The target is a bacterial DNA-binding protein, or possibly one domain of it, with the sequence: MSEAMFTLCGQVANVYVQPGGVSKKTGEEYDPRDKVQILGHLPMPDGGKRLELITLSVEDARPFVAAQGKKIRVPVGCFASGRSVAYFIPRGAAPALVTGS

The starting binder is a 123-residue nanobody (VHH) with the sequence: QLQLVESGGGLVQAGGSLRLSCTASGFRTLYGWFRQGPGKEREFVASIFSNVGIPNYADSVKGRFTISRDNAKNTLYLQMNSLKSEDTAVYYCAAFSDGDHISIENYNNYSYWGKGTRVTVSS

Predicted structure:
């Protein structure tokens, strides 16, 4: 957390389990995944802001469930994915509550 | 298939109030209200997250409109106060699509729509 180059800041809007199953394309089984949805403002090049909902996988949902409805910061990595940027919460990362100003 | 049914539209004097309702046939995490005035594209009005109750509003309606949800009735509400002639539009209830990171104000990111309810604000 303390040395992360990027942190994602926003309100925890939802925490849910994406069910597991079997891929129709490959026949491979895949596990259920915990997901967190974080709502935040994305600054735009023109100085405006866009309200964005970002959905990410988490290894441990419990701290995010405890933070539902609250503003958090969490370390993220990122990589190019086609013409966009994809983010991920690295293993061992936990949310930190954002207090007041 | 999620179905959304709006009600509560009508004719109202400027400065007046209306309450719109939208009944959903199922649960979604995020609901919103959009509106479309004559010759215009649909524009975002307000949204609410069902689980945590977080509301979001377009700047043009902040302080005048209140979005809320009754989970027991599976019903979304839009309380519209201090109505102005520019609020005249067809109001649509919508439910959000899934996605990794998407704008909640963009109508293209909503997959389920009601038929709309007309609101006319007379001067």
């Amino acid at each position: 957390m303390s040395e992360a180059m990027f942190t994602l800041c926003g309100q925890v809007a939802n925490v849910y389990v994406q069910p597991g199953g079997v891929s129709k394309k490959t026949g491979e089984e895949y596990d259920p995944r915990d997901k967190v949805q974080i709502l935040g403002h994305l600054p735009m090049p023109d100085g405006g802001k866009r309200l964005e909902l970002i959905t990410l996988s988490v290894e441990d949902a419990r701290p995010f469930v405890a933070a539902q409805g609250k503003k958090i910061r969490v370390p993220v990595g990122c990589f190019a994915s086609g013409r966009s940027v994809a983010y991920f919460i690295p293993r061992g990362a936990a949310p930190a509550l954002v207090t007041g100003s | 298939q999620l179905q959304l049914v709006e009600s509560g539209g009508g004719l109202v004097q400027a400065g007046g109030s209306l309450r719109l309702s939208c009944t959903a046939s199922g649960f979604r995490t995020l609901y919103g209200w959009f509106r479309q005035g004559p010759g215009k594209e649909r524009e975002f009005v307000a949204s609410i997250f069902s689980n945590v109750g977080i509301p979001n509003y377009a700047d043009s309606v902040k302080g005048r409109f209140t979005i809320s949800r009754d989970n027991a009735k599976n019903t979304l509400y839009l309380q519209m106060n201090s109505l102005k002639s520019e609020d005249t539009a067809v109001y649509y209830c919508a439910a959000f699509s899934d996605g990794d990171h998407i704008s909640i104000e963009n109508y293209n990111n909503y997959s389920y729509w009601g038929k709309g309810t007309r609101v006319t604000v007379s001067s």

The site lies mainly on the target's β-strands. Binder I102 and I104 pair through backbone hydrogen bonds with target L53 and L51, while binder F49 rests against target A13, L39 and L53. Nearby, binder T29 and N51 hydrogen-bond to target N14, and binder V52 meets target A13, Q68 and G69. All structures and outcomes here are computed predictions, and none comes from an assay.

Residues are numbered sequentially along each chain, not by an antibody scheme, and belong to the binder unless marked as the target's. Each variant is made from and compared with the parent sequence, the best design so far, and its changes are carried forward only if it improves on that parent.

Versus the parent sequence, D100Q is predicted to bind about equally well. D100 only grazes target T55, whereas Q100 forms a backbone hydrogen bond with it, lies against target L56 and hydrogen-bonds to the backbone of target Y87. These added contacts bring no evident benefit, and aspartate stays.

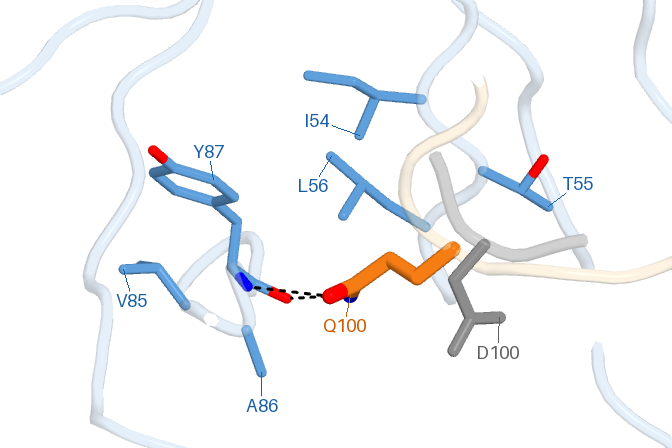
D100Q is shown near target T55, L56 and Y87, with the old side chain in gray, the new one in orange and target residues in blue. These views use one predicted model apiece and draw its polar contacts as dashes; the text counts only contacts that most of the models share.

The model output for H101R+I104V is improved binding to the target. H101 makes only glancing contact with target L53 and I54, but the longer, positively charged R101 forms a salt bridge with target E52 and rests on target I54. V104 gives up contact with target L39 while keeping the backbone bond and packing with target L51. In addition, I102 settles against target L53, and S103 gains hydrogen bonds to target R50 and E52. The salt bridge is a plausible source of the gain, although neither change is tested alone. Both enter the parent sequence.

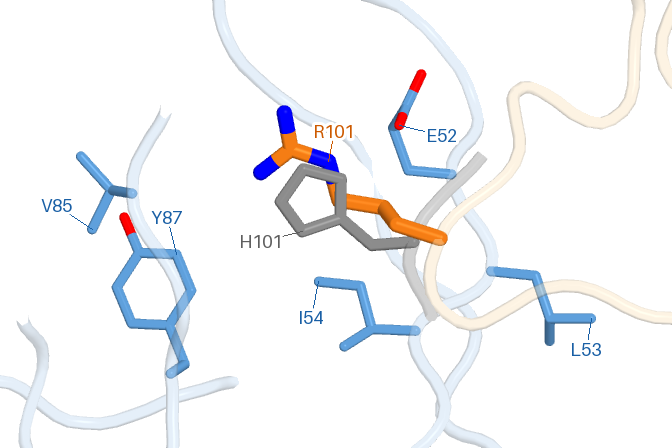
H101R is shown with target E52, L53 and I54.

Y31M+D100P is evaluated for its effect on binding, and the prediction is neutral. Neither residue at position 31 holds a steady contact with the target. P100 preserves the backbone hydrogen bond to target T55 that D100 makes in this parent, suggesting that the bond needs no particular side chain. T29 picks up a hydrogen bond to target N14 without a net advantage.

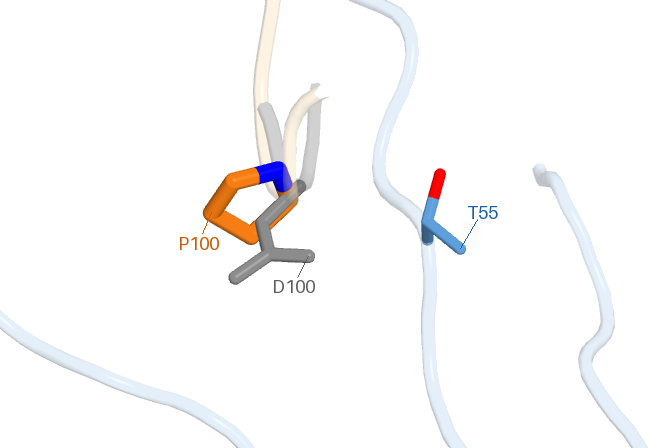
D100P is shown beside target T55.

Per the model, N56I+V104W severely impairs recognition of the target. In the parent, both positions touch target L51, and V104 also pairs with its backbone. The variant cannot be placed reliably on the target, so its contacts are unknown. Tryptophan may be too bulky for this closely paired edge, but the replacement of N56 could also be responsible.

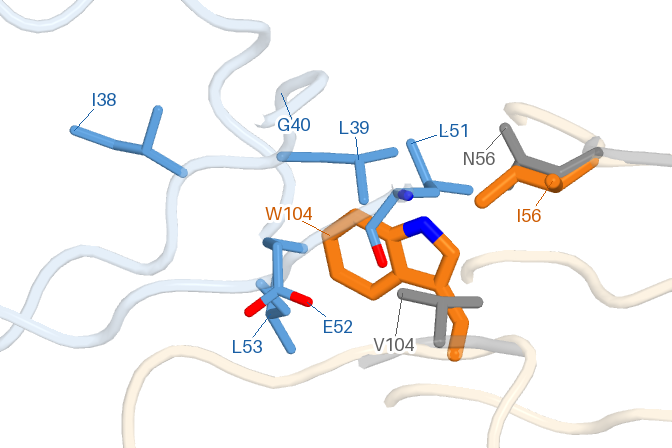
N56I+V104W is laid onto the parent's pose near target L39, L51 and L53.

Relative to the parent sequence, T29N makes the nanobody a better predicted binder. Threonine and asparagine both lie against target N14. The short amide of asparagine may suit this polar neighbor particularly well, but the contacts themselves do not explain the gain. N29 is carried forward.

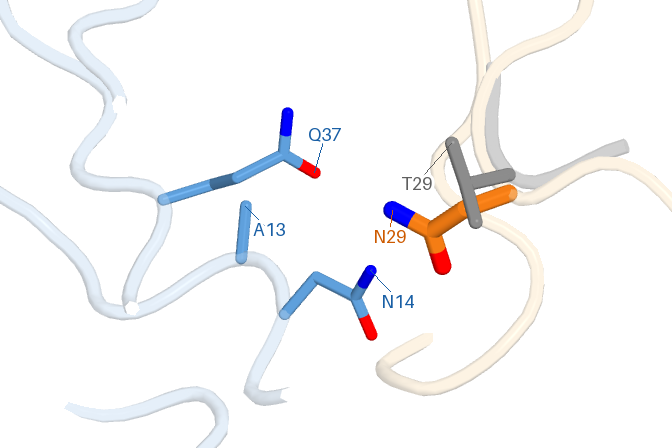
T29N is shown with target A13, N14 and Q37.

In the modelled complex, the N51R+V52L variant binds far less favorably than the parent sequence. R51 still hydrogen-bonds to target N14. L52 keeps contact with target A13 and Q68 but loses target G69, and binder I54 now touches target A13. Two larger side chains may fit this surface poorly, though the small shift in contacts hardly accounts for so large a loss.

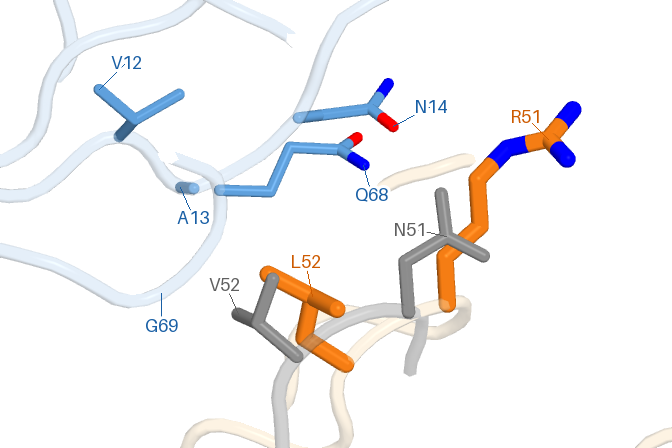
N51R+V52L is shown with target A13, N14, Q68 and G69.

Versus the parent sequence, S103I is predicted to bind worse. Isoleucine still lies against target R50 but lacks the hydroxyl of serine, and the hydrogen bonds to target R50 and E52 disappear. N29 also loses contact with target N14, while E105 gains a hydrogen bond to the backbone of target L51. A small polar residue appears better suited to this charged patch.

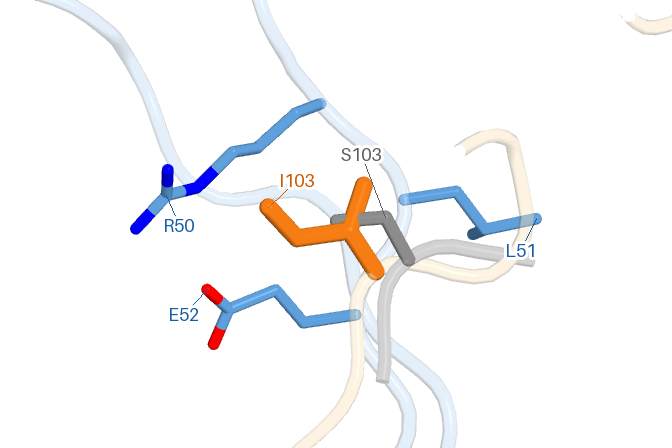
S103I is shown with target R50, L51 and E52.

The model output for R101V+V104S is greatly impaired binding, with no dependable placement of the nanobody. Valine cannot form the salt bridge that R101 makes with target E52, and serine offers less nonpolar surface to target L51. Either loss could matter. R101 does sit near the like charge of target R50, but any relief from removing it is evidently outweighed.

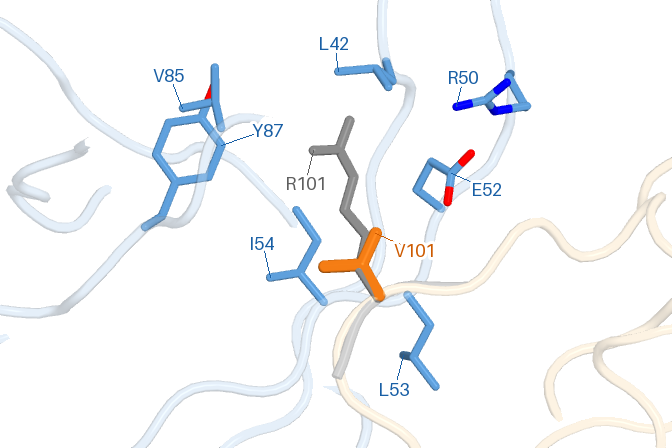
R101V is shown with target R50, E52 and I54.

N108S is evaluated for its effect on binding, and the computed call is neutral. Neither asparagine nor serine makes lasting contact with the target, consistent with a position outside the interface.

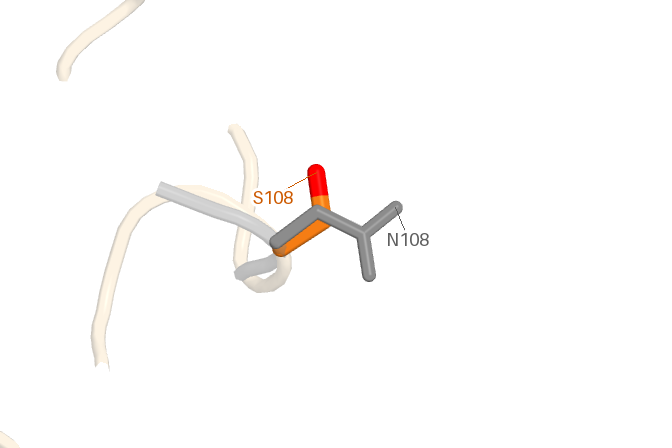
N108S is shown with no target residue close enough to be drawn.

Per the model, E105G impairs recognition of the target. E105 rests against target L51, presumably through the nonpolar part of its side chain, and glycine has nothing to put in its place. The backbone hydrogen bond from G99 to target T55 is also lost, so added flexibility may unsettle the loop beyond the changed position.

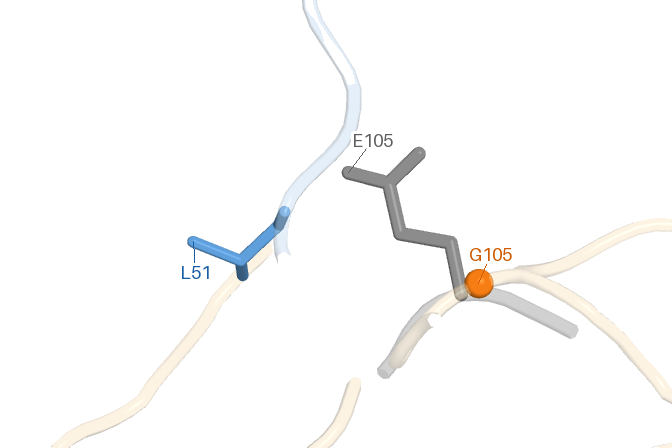
E105G is shown beside target L51.

Relative to the parent sequence, V52L+S103H makes the nanobody a poorer predicted binder. Leucine again loses target G69 as binder I54 gains contact with target A13. Histidine touches target R50 but makes neither of serine's hydrogen bonds to target R50 and E52, so polarity alone seems insufficient to preserve them. G99 also loses its bond to target T55. The shares of the two changes cannot be separated.

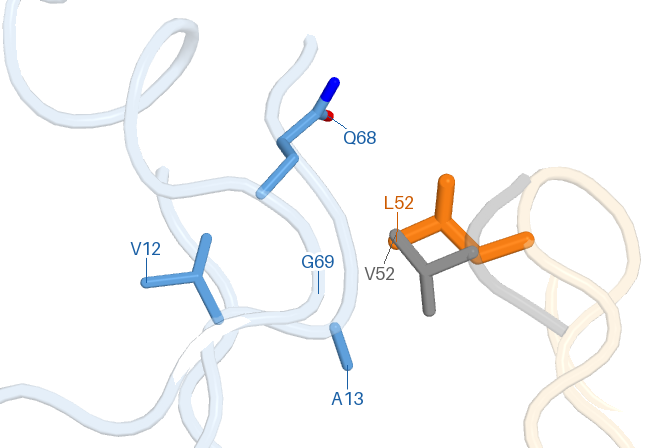
V52L is shown with target A13, Q68 and G69.

In the modelled complex, the S103I+E105G variant binds less favorably than the parent sequence. I103 lies against target R50 and E52 without hydrogen-bonding to either, and G105 no longer reaches target L51. Each change is unfavorable alone, and neither rescues the other.

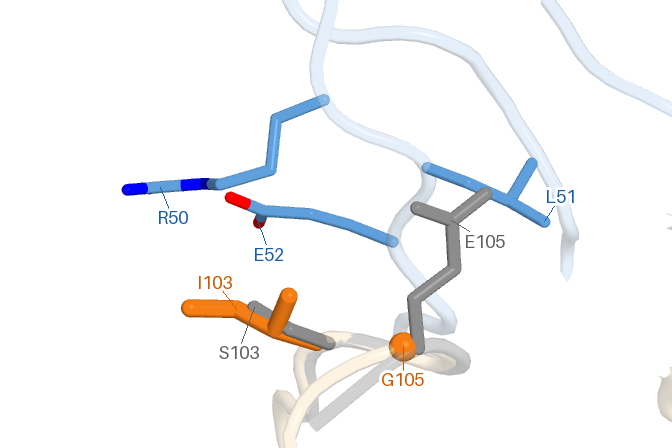
S103I+E105G is shown with target R50, L51 and E52.

Versus the parent sequence, N29D+I54A is expected to bind far worse. In the parent, N29 lies against target N14 and binder I54 against target Q11, but the variant's position on the target is too uncertain to assign contacts. Either the new negative charge at position 29 or the shortened side chain at position 54 could be responsible.

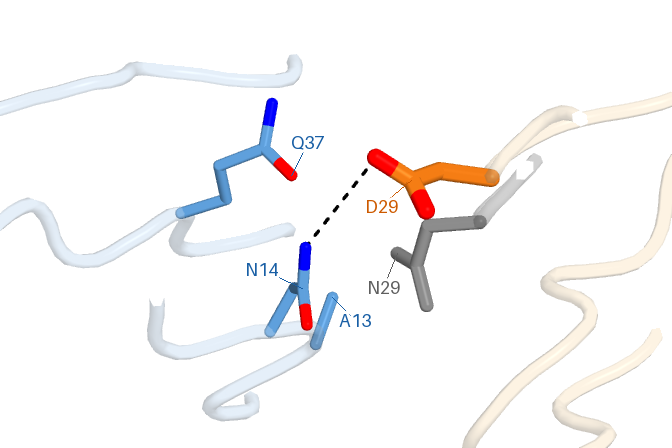
N29D is shown with target A13, N14 and Q37.

The model output for Y107P is essentially unaltered binding. Neither residue engages the target steadily, which may be why even an exchange of an aromatic ring for a backbone-constraining proline is tolerated.

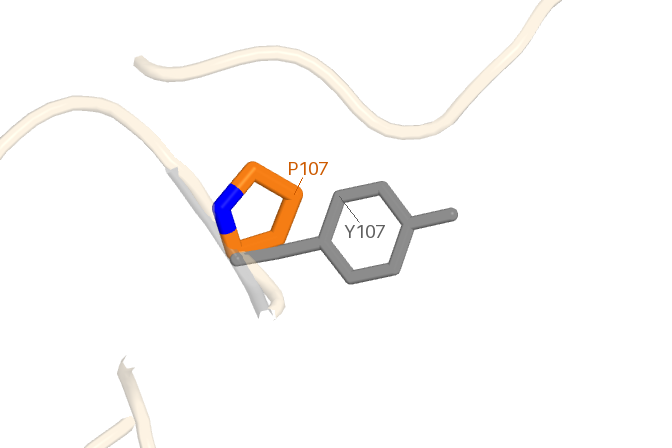
Y107P is shown with no target residue near enough to appear.

D100P+S103L is evaluated for its effect on binding, and the prediction is unfavorable. P100 retains the backbone bond to target T55, while L103 touches target R50 and E52 but forfeits the hydrogen bonds to both. Because D100P is tolerated alongside Y31M, and S103I is unfavorable by itself, the nonpolar residue at position 103 is the likelier cause.

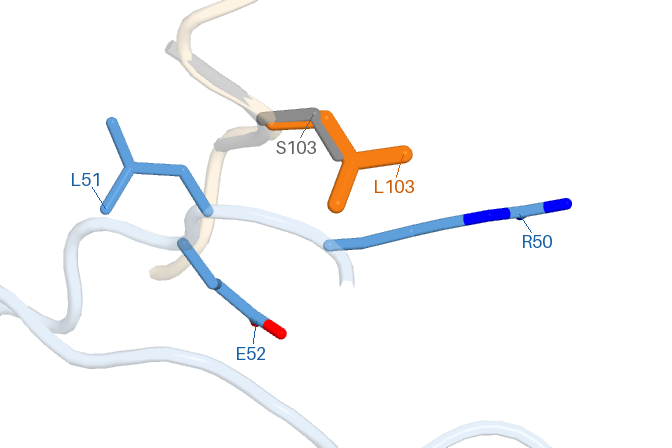
S103L is shown with target R50, L51 and E52.

Per the model, N29Q impairs recognition of the target. Glutamine keeps both the amide and the contact with target N14, so the contacts offer no explanation. Its extra methylene may place the amide less well.

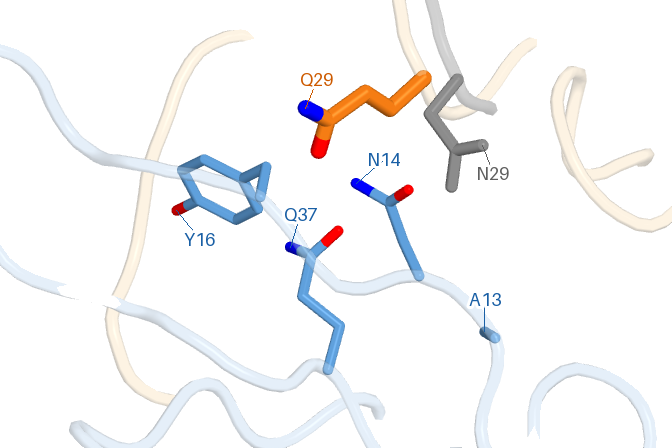
N29Q is shown with target A13, N14, Y16 and Q37.

Relative to the parent sequence, G99A+S103I makes the nanobody a much poorer predicted binder. A99 only brushes target T55, losing glycine's backbone hydrogen bond. I103 again lacks the bonds to target R50 and E52, while E105 gains one to the backbone of target L51. The loss exceeds that of S103I alone, suggesting that position 99 benefits from glycine's small size or backbone freedom.

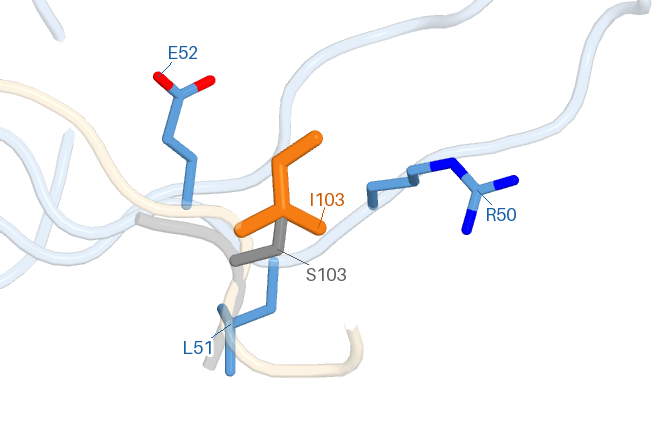
S103I is shown beside target R50, L51 and E52.

In the modelled complex, the S50W+F96P variant binds more favorably than the parent sequence. Neither residue at position 50 holds a lasting contact with the target, and P96 gives up the marginal contact of F96 with target Q37 and L53. The bond from G99 to target T55 and the packing of I102 against target L53 are also lost. The contacts do not explain the gain, which may arise indirectly from loop shape. Both changes are kept.

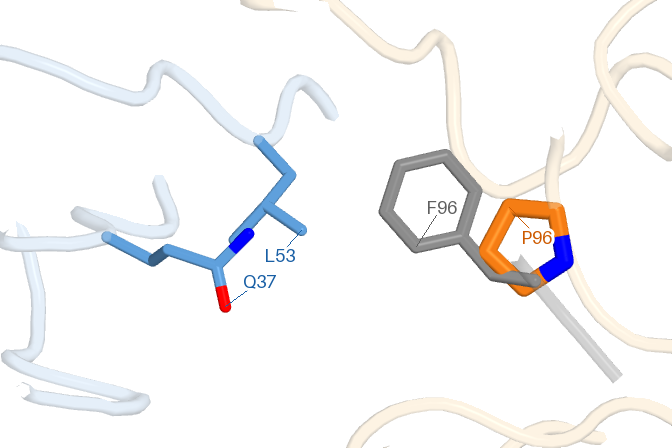
F96P is shown with target Q37 and L53.

The best design overall carries T29N+S50W+F96P+H101R+I104V. It is predicted to bind far better than the starting nanobody, with moderate confidence in the modelled interface, and has the sequence: QLQLVESGGGLVQAGGSLRLSCTASGFRNLYGWFRQGPGKEREFVASIFWNVGIPNYADSVKGRFTISRDNAKNTLYLQMNSLKSEDTAVYYCAAPSDGDRISVENYNNYSYWGKGTRVTVSS

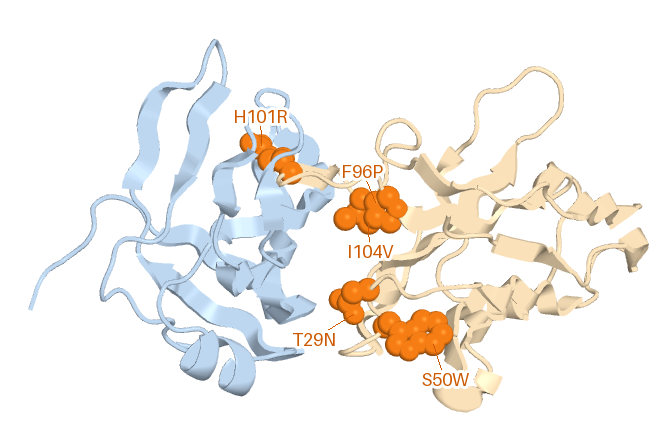
The whole final complex is shown with the target in pale blue, the binder in pale orange and the side chains that differ from the start as orange spheres.

For this target, the predictions favor a loop whose backbone at positions 100, 102 and 104 pairs with target T55, L53 and L51. Along it, they favor arginine at 101 and a small hydroxyl at 103, both facing target E52, with a compact nonpolar residue at 104 and glutamate at 105 against target L51. Asparagine at 29, beside target N14, outperforms threonine and glutamine. The rest of the interface retains nonpolar F49, V52 and I54 and polar N51 and N56, none of which is tested alone. W50 and P96 help as a pair without steady contact, while positions 31, 100, 107 and 108 tolerate changes. The predictions disfavor larger residues at 103, glycine at 105 and probably alanine at 99. They also strongly disfavor N56I+V104W, N51R+V52L, R101V+V104S and N29D+I54A, although the responsible change within each pair remains unresolved.